# Designing a minibinder for N-acetylglucosamine-6-phosphate deacetylase

The target is N-acetylglucosamine-6-phosphate deacetylase from Micrococcaceae.

Target sequence: MPSPASSEPGPVPRPSAPGRLVTPGLVDQHCHGHDGTDFATAPPEAVRTALGRLVGRGVTRVVASVPTMPAPEMLAAVHRLTPLVRSGDLAGIHLEGPFLSPARCGAHPPADVLVPGTASSQALVRALLEAGAQGGADPGPGGGNAITAVTYAPELEGAAGLEATLLAAGVCPSPGHTDATAGQFGEALDRLAGAPGPPSVTHLFNAMAGFHHRRPGPVPGALRAAAEGRLRLELIADGRHVDPAVVRDVIALVPGAVCVVSDASAATGAAPGRHRLGCMDLDSSPDTGPTLAASDTLASGAVSLDQALGLLLDWDVARDAAVRAVTATPARGLPPGRRDSGWVIWDAPGVPADVVPPAGHPLARGR

Starting binder: MSKKKKKKEIKDLMMDLTILFESGEFRDEDLMERIRKFLKSEPSEEEIKELFEEIKSFIPKNLPGSEVLLEFIDEFM

The two are predicted to dock like this:
């Protein structure tokens, strides 16, 4: 099932919550693009321009998400994006795959999905990590591996070896797009115990087994691990991917563990019509938001993270919990030198009055 | 505006500042503890003014945009 039944179909929600506030700059750990620009495939200067527009919206730290694509294309994307991490334009790179469950690909092309345990997959991981390491030994705001997280299905052959390889490189394994049973997911969380951040699950609920009381899937174990401080939980708060009441309730239950993400794409905030997500075509309109061009599958988030903050407040999420979910909690998943996000004064959620980027961001010199 | 509504807006601001200070380079545990106590109390107008002045003197001079933040805080006075 491509989306939560309660959130489809319907218009893209727009926040209306009034009220001035001051926050840290918003931290989006899962964003594929915005307003016509696809981070994985666009030239670096176009990516920088799109990131500048997001800074203007108060989203001052972005981890660029690369969807599952053919291996050479994913490697090329890391090479193009790594300099933007070194310059401070990006907080990091997130690889969403290619080690996804074939049963839970969502919008990602099944033909490009790989199994972690093969020799060629292990070589690919080393090449990706090597590309992300370029320029990372020098002191500065972008030091360390440019890749911050890799989404993978922990039930796949070789997943434990992948986890160990990522952790040795300082990269967060992020379970998601997974057909894992509760037992398989629990074993993965046990292997990840003690990992810094802690790790996050990629968009909880989406592209995984739904909770059933006799076949629980990943959700209850993820919630328990979050309550114990062992896991952070990504949630897409666009009113379409997850019912607003579920978002509110999860944040209320585990307020220190939730990372609200945009999961936005080139189609998000763009004129209606055709847009790119990696090697895929999306269609969007005000009525449907971004979907795969060939189907009604939800393909990306409908709102940017500033709009998601407004929606959380419209949904009566407690003020401090809503703000932490888009700032402090996702920042903990970043390397220490990349956690500062500056601050934003808002006339209302989604309506910035002044944005002060973090000192290491290129736009801080122009403020 | 009622005293209750104004105090709520001030408590919202202090909550916002707590999150901001926790996420930035602000490392004054005594001030942070005082703000936390403020959030759990019913302070007088004089106590509110004293906390505002302490916060305004604390905001780091090297923090980009600190002047704008100070002006925003003053609007709650």
């Amino acid at each position: 099932m491509p989306s939560p039944a309660s959130s489809e179909p319907g218009p893209v929600p727009r926040p209306s919550a009034p009220g001035r506030l001051v926050t840290p700059g918003l931290v989006d750990q899962h964003c594929h693009g915005h307003d016509g620009t696809d981070f994985a495939t666009a030239p670096p200067e176009a990516v920088r321009t799109a990131l500048g527009r997001l800074v203007g919206r108060g989203v001052t730290r972005v981890v660029a998400s690369v969807p599952t694509m053919p291996a050479p294309e994913m490697l090329a994307a890391v090479h193009r994006l790594t300099p933007l991490v070194r310059s401070g334009d990006l907080a990091g790179i997130h690889l969403e795959g290619p080690f996804l469950s074939p049963a839970r690909c969502g919008a990602h092309p099944p033909a490009d999905v790989l199994v972690p345990g093969t020799a060629s997959s292990q070589a690919l991981v080393r090449a990706l990590l090597e590309a992300g390491a370029q320029g990372g030994a020098d002191p500065g705001p972008g030091g360390g591996n440019a890749i911050t997280a890799v989404t993978y299905a922990p039930e796949l052959e070789g997943a434990a070896g992948l986890e160990a390889t990522l952790l040795a490189a300082g990269v967060c394994p992020s379970p998601g797009h997974t057909d894992a049973t509760a037992g398989q997911f629990g074993e993965a969380l046990d292997r990840l115990a003690g990992a810094p951040g802690p790790p996050s699950v990629t968009h909880l609920f989406n592209a995984m087994a739904g909770f059933h009381h006799r076949r629980p899937g990943p959700v209850p174990g993820a919630l328990r691990a979050a309550a114990e401080g062992r896991l952070r939980l990504e949630l897409i708060a666009d009113g379409r991917h997850v019912d607003p009441a579920v978002v509110r309730d999860v944040i209320a239950l585990v307020p220190g563990a939730v990372c609200v993400v945009s999961d936005a794409s080139a189609a998000t905030g763009a004129a209606p019509g055709r847009h790119r997500l990696g090697c895929m075509d999306l269609d969007s309109s005000p009525d449907t938001g971004p979907t795969l061009a060939a189907s009604d599958t939800l393909a990306s988030g409908a709102v940017s993270l500033d709009q998601a903050l407004g929606l959380l407040l419209d949904w009566d999420v407690a003020r401090d919990a809503a703000v932490r979910a888009v700032t402090a909690t996702p920042a903990r998943g970043l390397p220490p030198g990349r956690r500062d996000s500056g601050w934003v004064i808002w006339d209302a959620p989604g309506v910035p009055a002044d944005v002060v980027p973090p000192a290491g961001h290129p736009l801080a010199r122009g403020r | 505006m009622s005293k209750k509504k104004k105090k709520k807006e001030i408590k919202d601001l202090m909550m916002d500042l707590t999150i901001l200070f926790e996420s930035g380079e602000f490392r004054d545990e005594d001030l942070m503890e005082r703000i936390r106590k403020f959030l759990k109390s019913e302070p007088s107008e004089e106590e509110i003014k004293e906390l505002f002045e302490e916060i305004k003197s604390f905001i780091p001079k090297n923090l980009p945009g600190s002047e704008v933040l100070l002006e925003f805080i003053d609007e709650f006075m």

Every structure and every shift in binding described here is computed, not measured.

## Trial 1

Problem: Suppose we introduce M14I and S23H into the binder's first helix. M14 has no steady contact with the target, while S23 rests against target P24. What happens to binding?

Solution: Predicted binding decreases sharply, and the starting design remains the running best. The variant cannot be placed reliably on the target, so no contacts tell us which change is responsible.

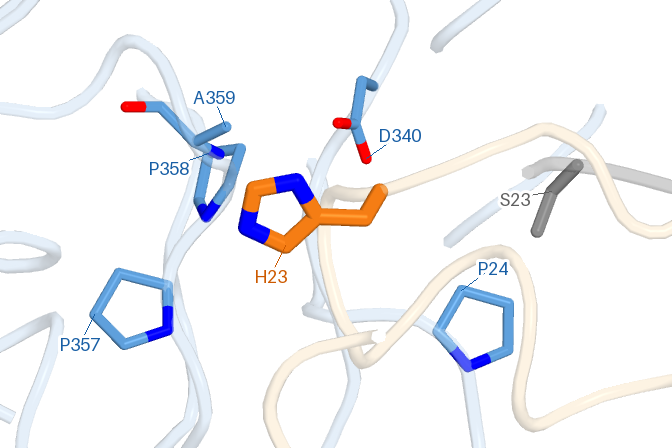
S23H overlaid on the earlier pose, with the old side chain gray, the new one orange, and target residues including P24 and D340 blue. Each close-up shows one of several predicted models, with close polar atoms joined by dashes; the discussion ignores those that don't recur across predictions.

## Trial 2

Problem: Binder I19 nestles among target P24, D320, V323 and R324, and binder S23 also meets P24. Does the variant with I19V and S23H represent an improvement?

Solution: No, it is a large predicted regression, with no dependable binding position. Valine is a carbon shorter than isoleucine and may fill that space less well, but its effect is not isolated.

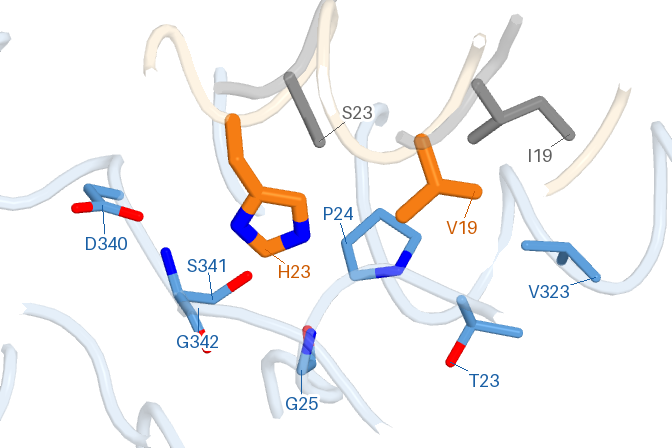
I19V and S23H overlaid on the earlier pose, near target P24, V323 and S341.

## Trial 3

Problem: Binder M15 lies against target D320, and L63, in a binder loop, grazes target W343. What happens when the binder carries M15E and L63P?

Solution: Binding is expected to deteriorate badly, and the interface is uncertain. Glutamate would put a negative charge beside the target's acidic D320, while proline could distort the loop. Either might explain the loss.

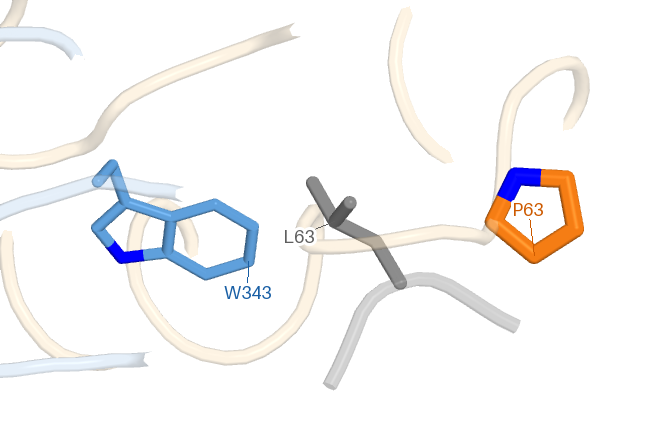
L63P overlaid on the earlier pose, beside target W343.

## Trial 4

Problem: Binder D16 touches target V22, hydrogen-bonds to its backbone and forms a salt bridge with target R319. L69, in the binder's fourth helix, leans on target W343. Is a variant with D16L and L69A at least as good as the running best?

Solution: No, it is predicted to fall far short, and no convincing complex emerges. Leucine's side chain cannot make aspartate's polar bonds, and alanine offers little hydrophobic surface, so both changes plausibly cost something.

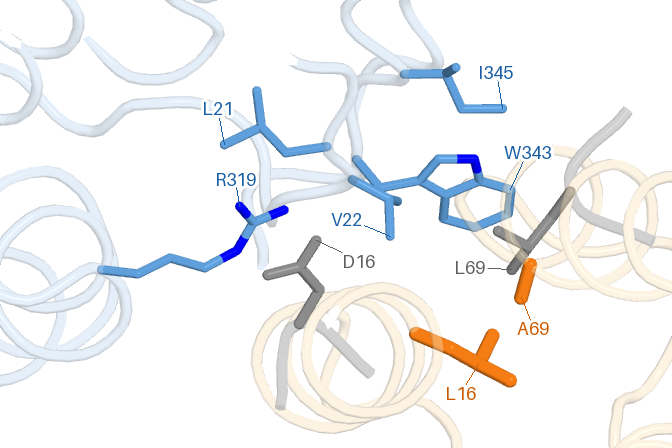
D16L and L69A overlaid on the earlier pose, with target V22, R319 and W343.

## Trial 5

Problem: Binder D12 forms a salt bridge with target R319, and binder F72 covers target R20, L21, V22 and I345. Were the binder to carry D12S and F72K, how would it fare?

Solution: It is predicted to fare far worse than the running best, with its placement unresolved. Losing the charge pair may hurt, as may trading an aromatic ring for a positive charge near the target's R20.

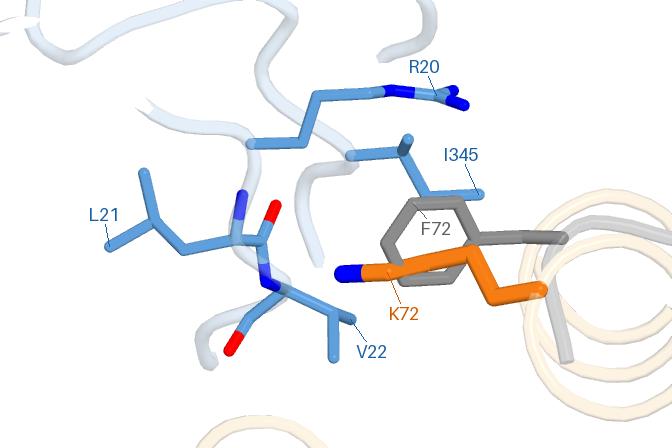
F72K overlaid on the earlier pose, among target R20, L21, V22 and I345.

## Trial 6

Problem: Suppose we introduce L13Y and P64K. Binder L13 only brushes target V22, and binder P64 skims target W343 and V356. What happens to binding?

Solution: Computed binding drops steeply, leaving no trustworthy interface. Such light contacts do not explain the loss, though these residues might help maintain the binder's own shape.

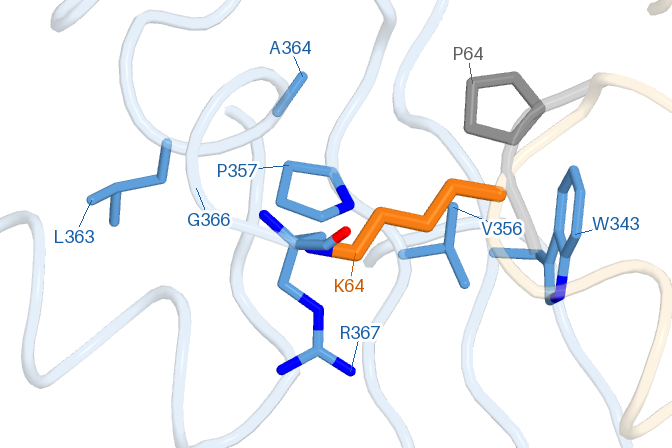
P64K overlaid on the earlier pose, near target W343, V356 and P357.

## Trial 7

Problem: Binder L20 sits against target P24 and W343, while binder P64 lightly touches target W343 and V356. Do L20W and P64V together improve binding?

Solution: No, the prediction is a severe regression, without a settled arrangement on the target. Tryptophan may be too large for the space leucine occupies, and replacing proline may loosen the loop.

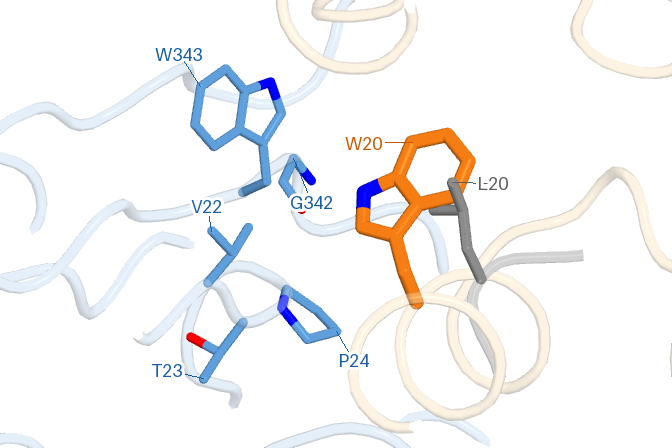
L20W with target V22, P24 and W343.

## Trial 8

Problem: Binder I19 contacts target P24, D320, V323 and R324, and binder F72 spans target R20, L21, V22 and I345. What happens when the binder carries I19V and F72H?

Solution: Modelled binding deteriorates greatly, and the new contacts cannot be trusted. Both changes reduce hydrophobic surface at well-packed positions, which could weaken the hold of both helices at once.

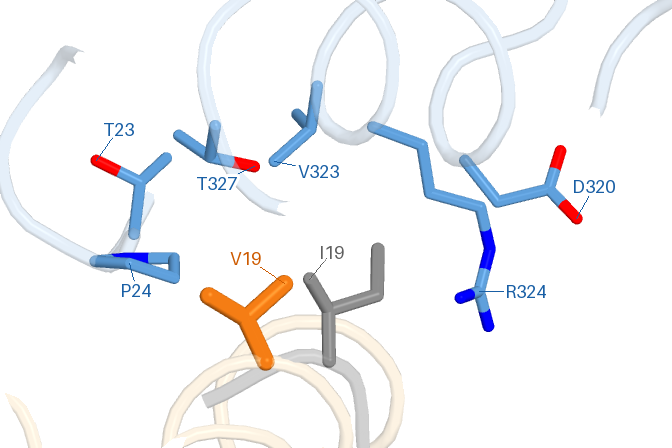
I19V overlaid on the earlier pose, among target P24, D320, V323 and R324.

## Trial 9

Problem: In the binder's loop, L63 grazes target W343, and G65 grazes target W343 and V356. If the running best sets the bar, does a variant with L63M and G65N clear it?

Solution: No, its predicted binding falls well below, and it finds no clear seat on the target. The faint original contacts offer little explanation; an altered loop shape is one possibility.

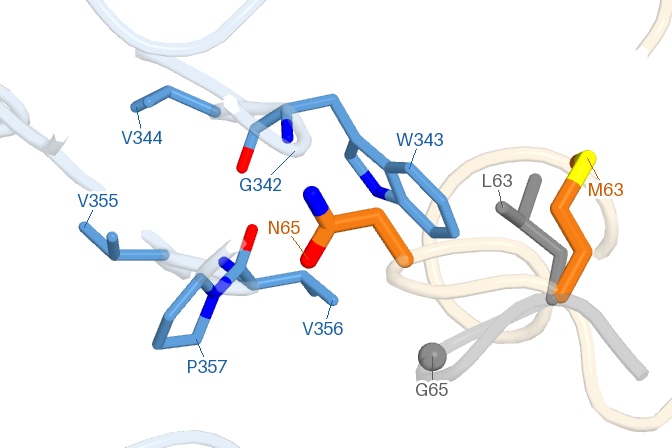
G65N and L63M overlaid on the earlier pose, near target W343 and V356.

## Trial 10

Problem: Binder L69 meets target W343, and binder F72 lies across target R20, L21, V22 and I345. How would a binder with L69S and F72L fare against the running best?

Solution: It is expected to be much worse, and its position is undetermined. Serine is small and polar, and leucine lacks a broad ring, so the fourth helix probably loses useful packing.

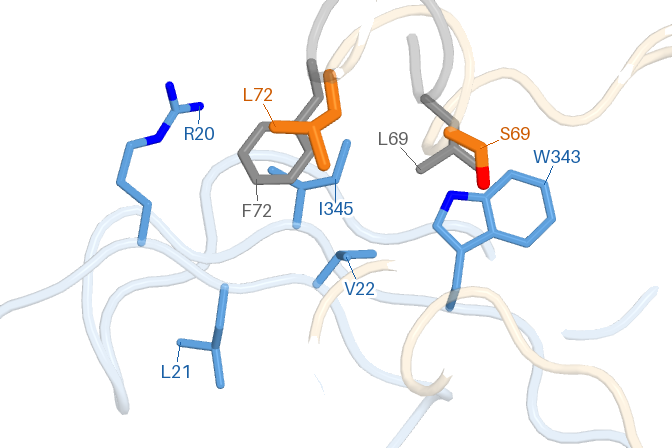
F72L and L69S overlaid on the earlier pose, with target R20, V22, W343 and I345.

## Trial 11

Problem: Suppose we introduce D16Q and L69F. Binder D16 bonds to target R319 and the backbone of target V22, while binder L69 rests on target W343. What happens to binding?

Solution: Predicted binding decreases heavily, with no reliable complex to inspect. Glutamine can hydrogen-bond but cannot keep the salt bridge, and phenylalanine may crowd its neighbours. As in trial 4, the effects of these two positions cannot be separated.

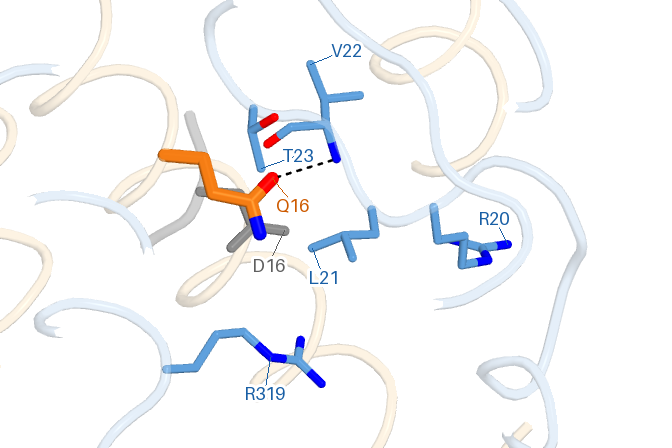
D16Q with target L21, V22 and R319.

## Trial 12

Problem: Binder M15 touches target D320, and binder S23 touches target P24. Does the variant with M15T and S23H represent an improvement?

Solution: Yes, it is a predicted improvement, and both changes enter the running best. T15 still meets target D320. H23 keeps the contact with target P24 and adds hydrogen bonds to target S341 and the backbone of target R339. Binder D16 also gains contact with target L21.

Histidine's longer reach and polar ring plausibly help by engaging this target loop. Yet S23H also appears in the losing variants of trials 1 and 2, so the accompanying change matters, and neither T15 nor H23 can take sole credit.

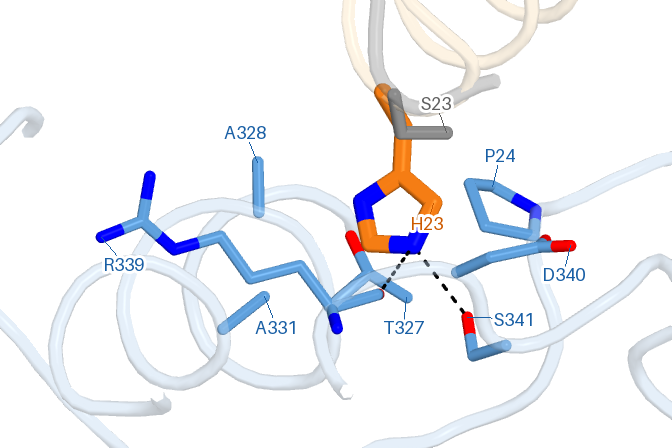
S23H with target P24, R339 and S341.

## Trial 13

Problem: Binder H23 now rests on target P24 and hydrogen-bonds to target R339 and S341, while binder S66 just reaches target W343. What happens when the binder carries H23W and S66L?

Solution: Binding is predicted to deteriorate greatly, so neither change is kept. No credible placement emerges. The larger tryptophan may be unable to reproduce histidine's hydrogen bonds, and leucine may disturb the binder's loop.

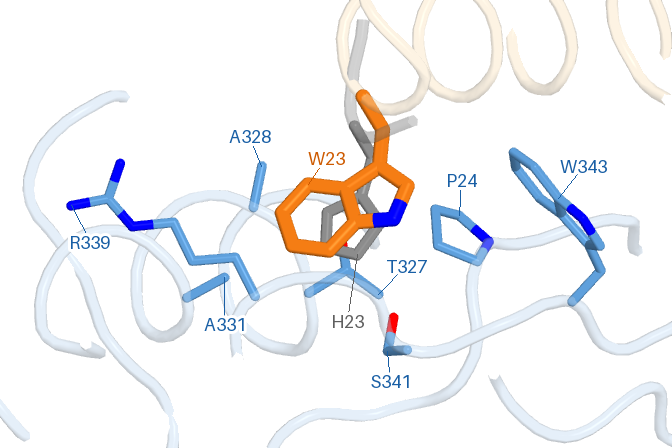
H23W with target P24, R339, S341 and W343.

## Trial 14

Problem: In the running best, binder L20 presses against target P24 and W343, and binder L63 now also settles against W343. Does a variant with L20F and L63A at least match it?

Solution: No, it falls far short in the prediction, and its contacts are uncertain. Alanine probably gives up packing against target W343. Phenylalanine, like tryptophan earlier, may fit position 20 poorly, although neither ring is tested alone.

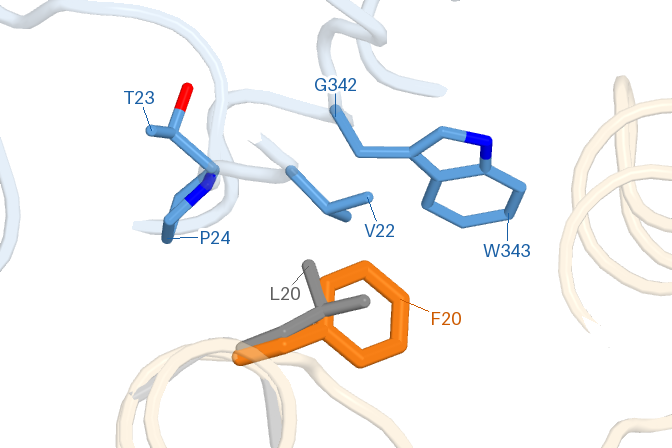
L20F with target V22, P24 and W343.

## Trial 15

Problem: Binder G65 now has no steady target contact, and binder F72 covers target R20, L21, V22 and I345. Were the binder to carry G65D and F72Y, how would it fare?

Solution: It is predicted to fare better than the running best, and both changes are carried forward. D65 comes to rest against target R365. Y72 keeps target R20 and V22 but gives up L21 and I345, while binder V68 and L69 both pick up target I345.

Aspartate may suit the positive charge of target R365, although no salt bridge is seen. Tyrosine preserves the six-membered aromatic ring that lysine, histidine and leucine lack, which may be why it is accommodated. The gain could come from either change or both.

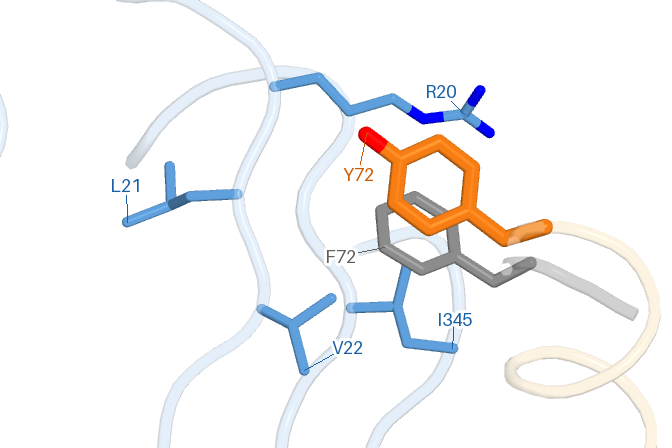
F72Y with target R20, L21, V22 and I345.

## Trial 16

Problem: Suppose we introduce H23F and D65V. Binder H23 touches target P24 and hydrogen-bonds to target R339 and S341, and binder D65 lies against target R365. What happens to binding?

Solution: Computed binding decreases sharply, and the running best stands. The variant has no well-defined position on the target. Phenylalanine keeps a ring but lacks histidine's hydrogen-bonding nitrogens, and valine removes the charge near target R365, suggesting that polarity matters at one or both sites.

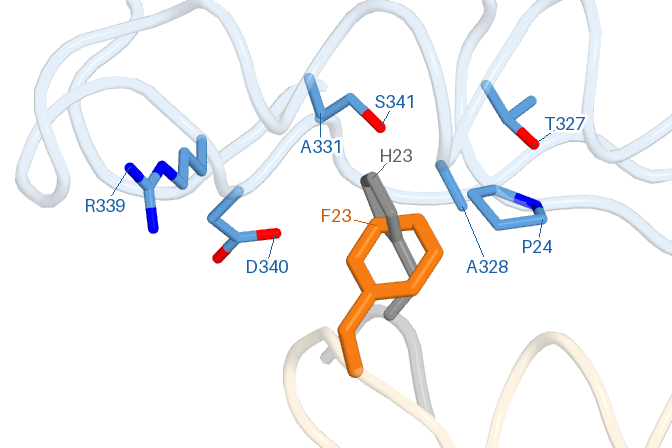
H23F with target P24, R339 and S341.

## What this target wants from a binder

The best design overall carries M15T, S23H, G65D and F72Y, and is predicted to bind better than the start, with a confidently modelled interface.

Final binder: MSKKKKKKEIKDLMTDLTILFEHGEFRDEDLMERIRKFLKSEPSEEEIKELFEEIKSFIPKNLPDSEVLLEYIDEFM

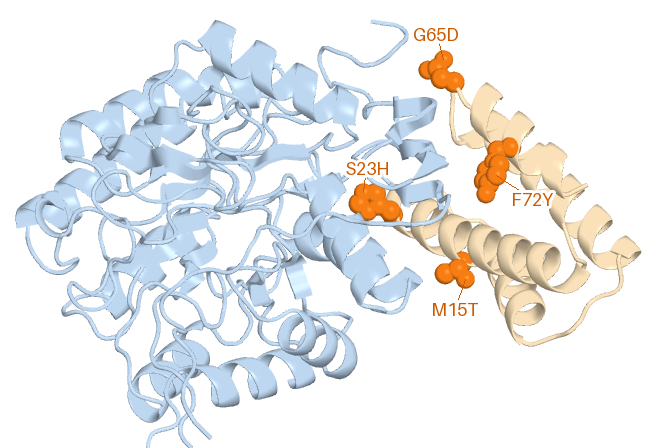
The whole final complex, with the target pale blue, the binder pale orange, and the side chains that differ from the start as orange spheres.

In the binder's first helix, the predictions favor an aliphatic centre with polar flanks. I19 and L20 pack around target P24, reaching target V323 and W343 respectively. Acidic D12 and D16 pair with target R319, and E22 with target R324, while D16 also holds the backbone of target V22. A neutral threonine at 15 sits beside target D320, and histidine at 23 hydrogen-bonds to the target loop containing R339 and S341.

In the binder's loop and fourth helix, they favor leucine at 63 against target W343, aspartate at 65 beside target R365, and aliphatic V68 and L69 against target I345. Position 72 suits tyrosine or phenylalanine over target R20 and V22, and acidic E75 pairs with target R20.

The predictions discourage removing the acids at binder positions 12 and 16, adding one at 15, shrinking 19 or 63, placing bulky rings at 20, and replacing H23 with phenylalanine or tryptophan. Variants that replace P64 or L69, or lose the six-membered ring at 72, also fare poorly. Because every trial pairs two changes, each of these single-position lessons remains an inference.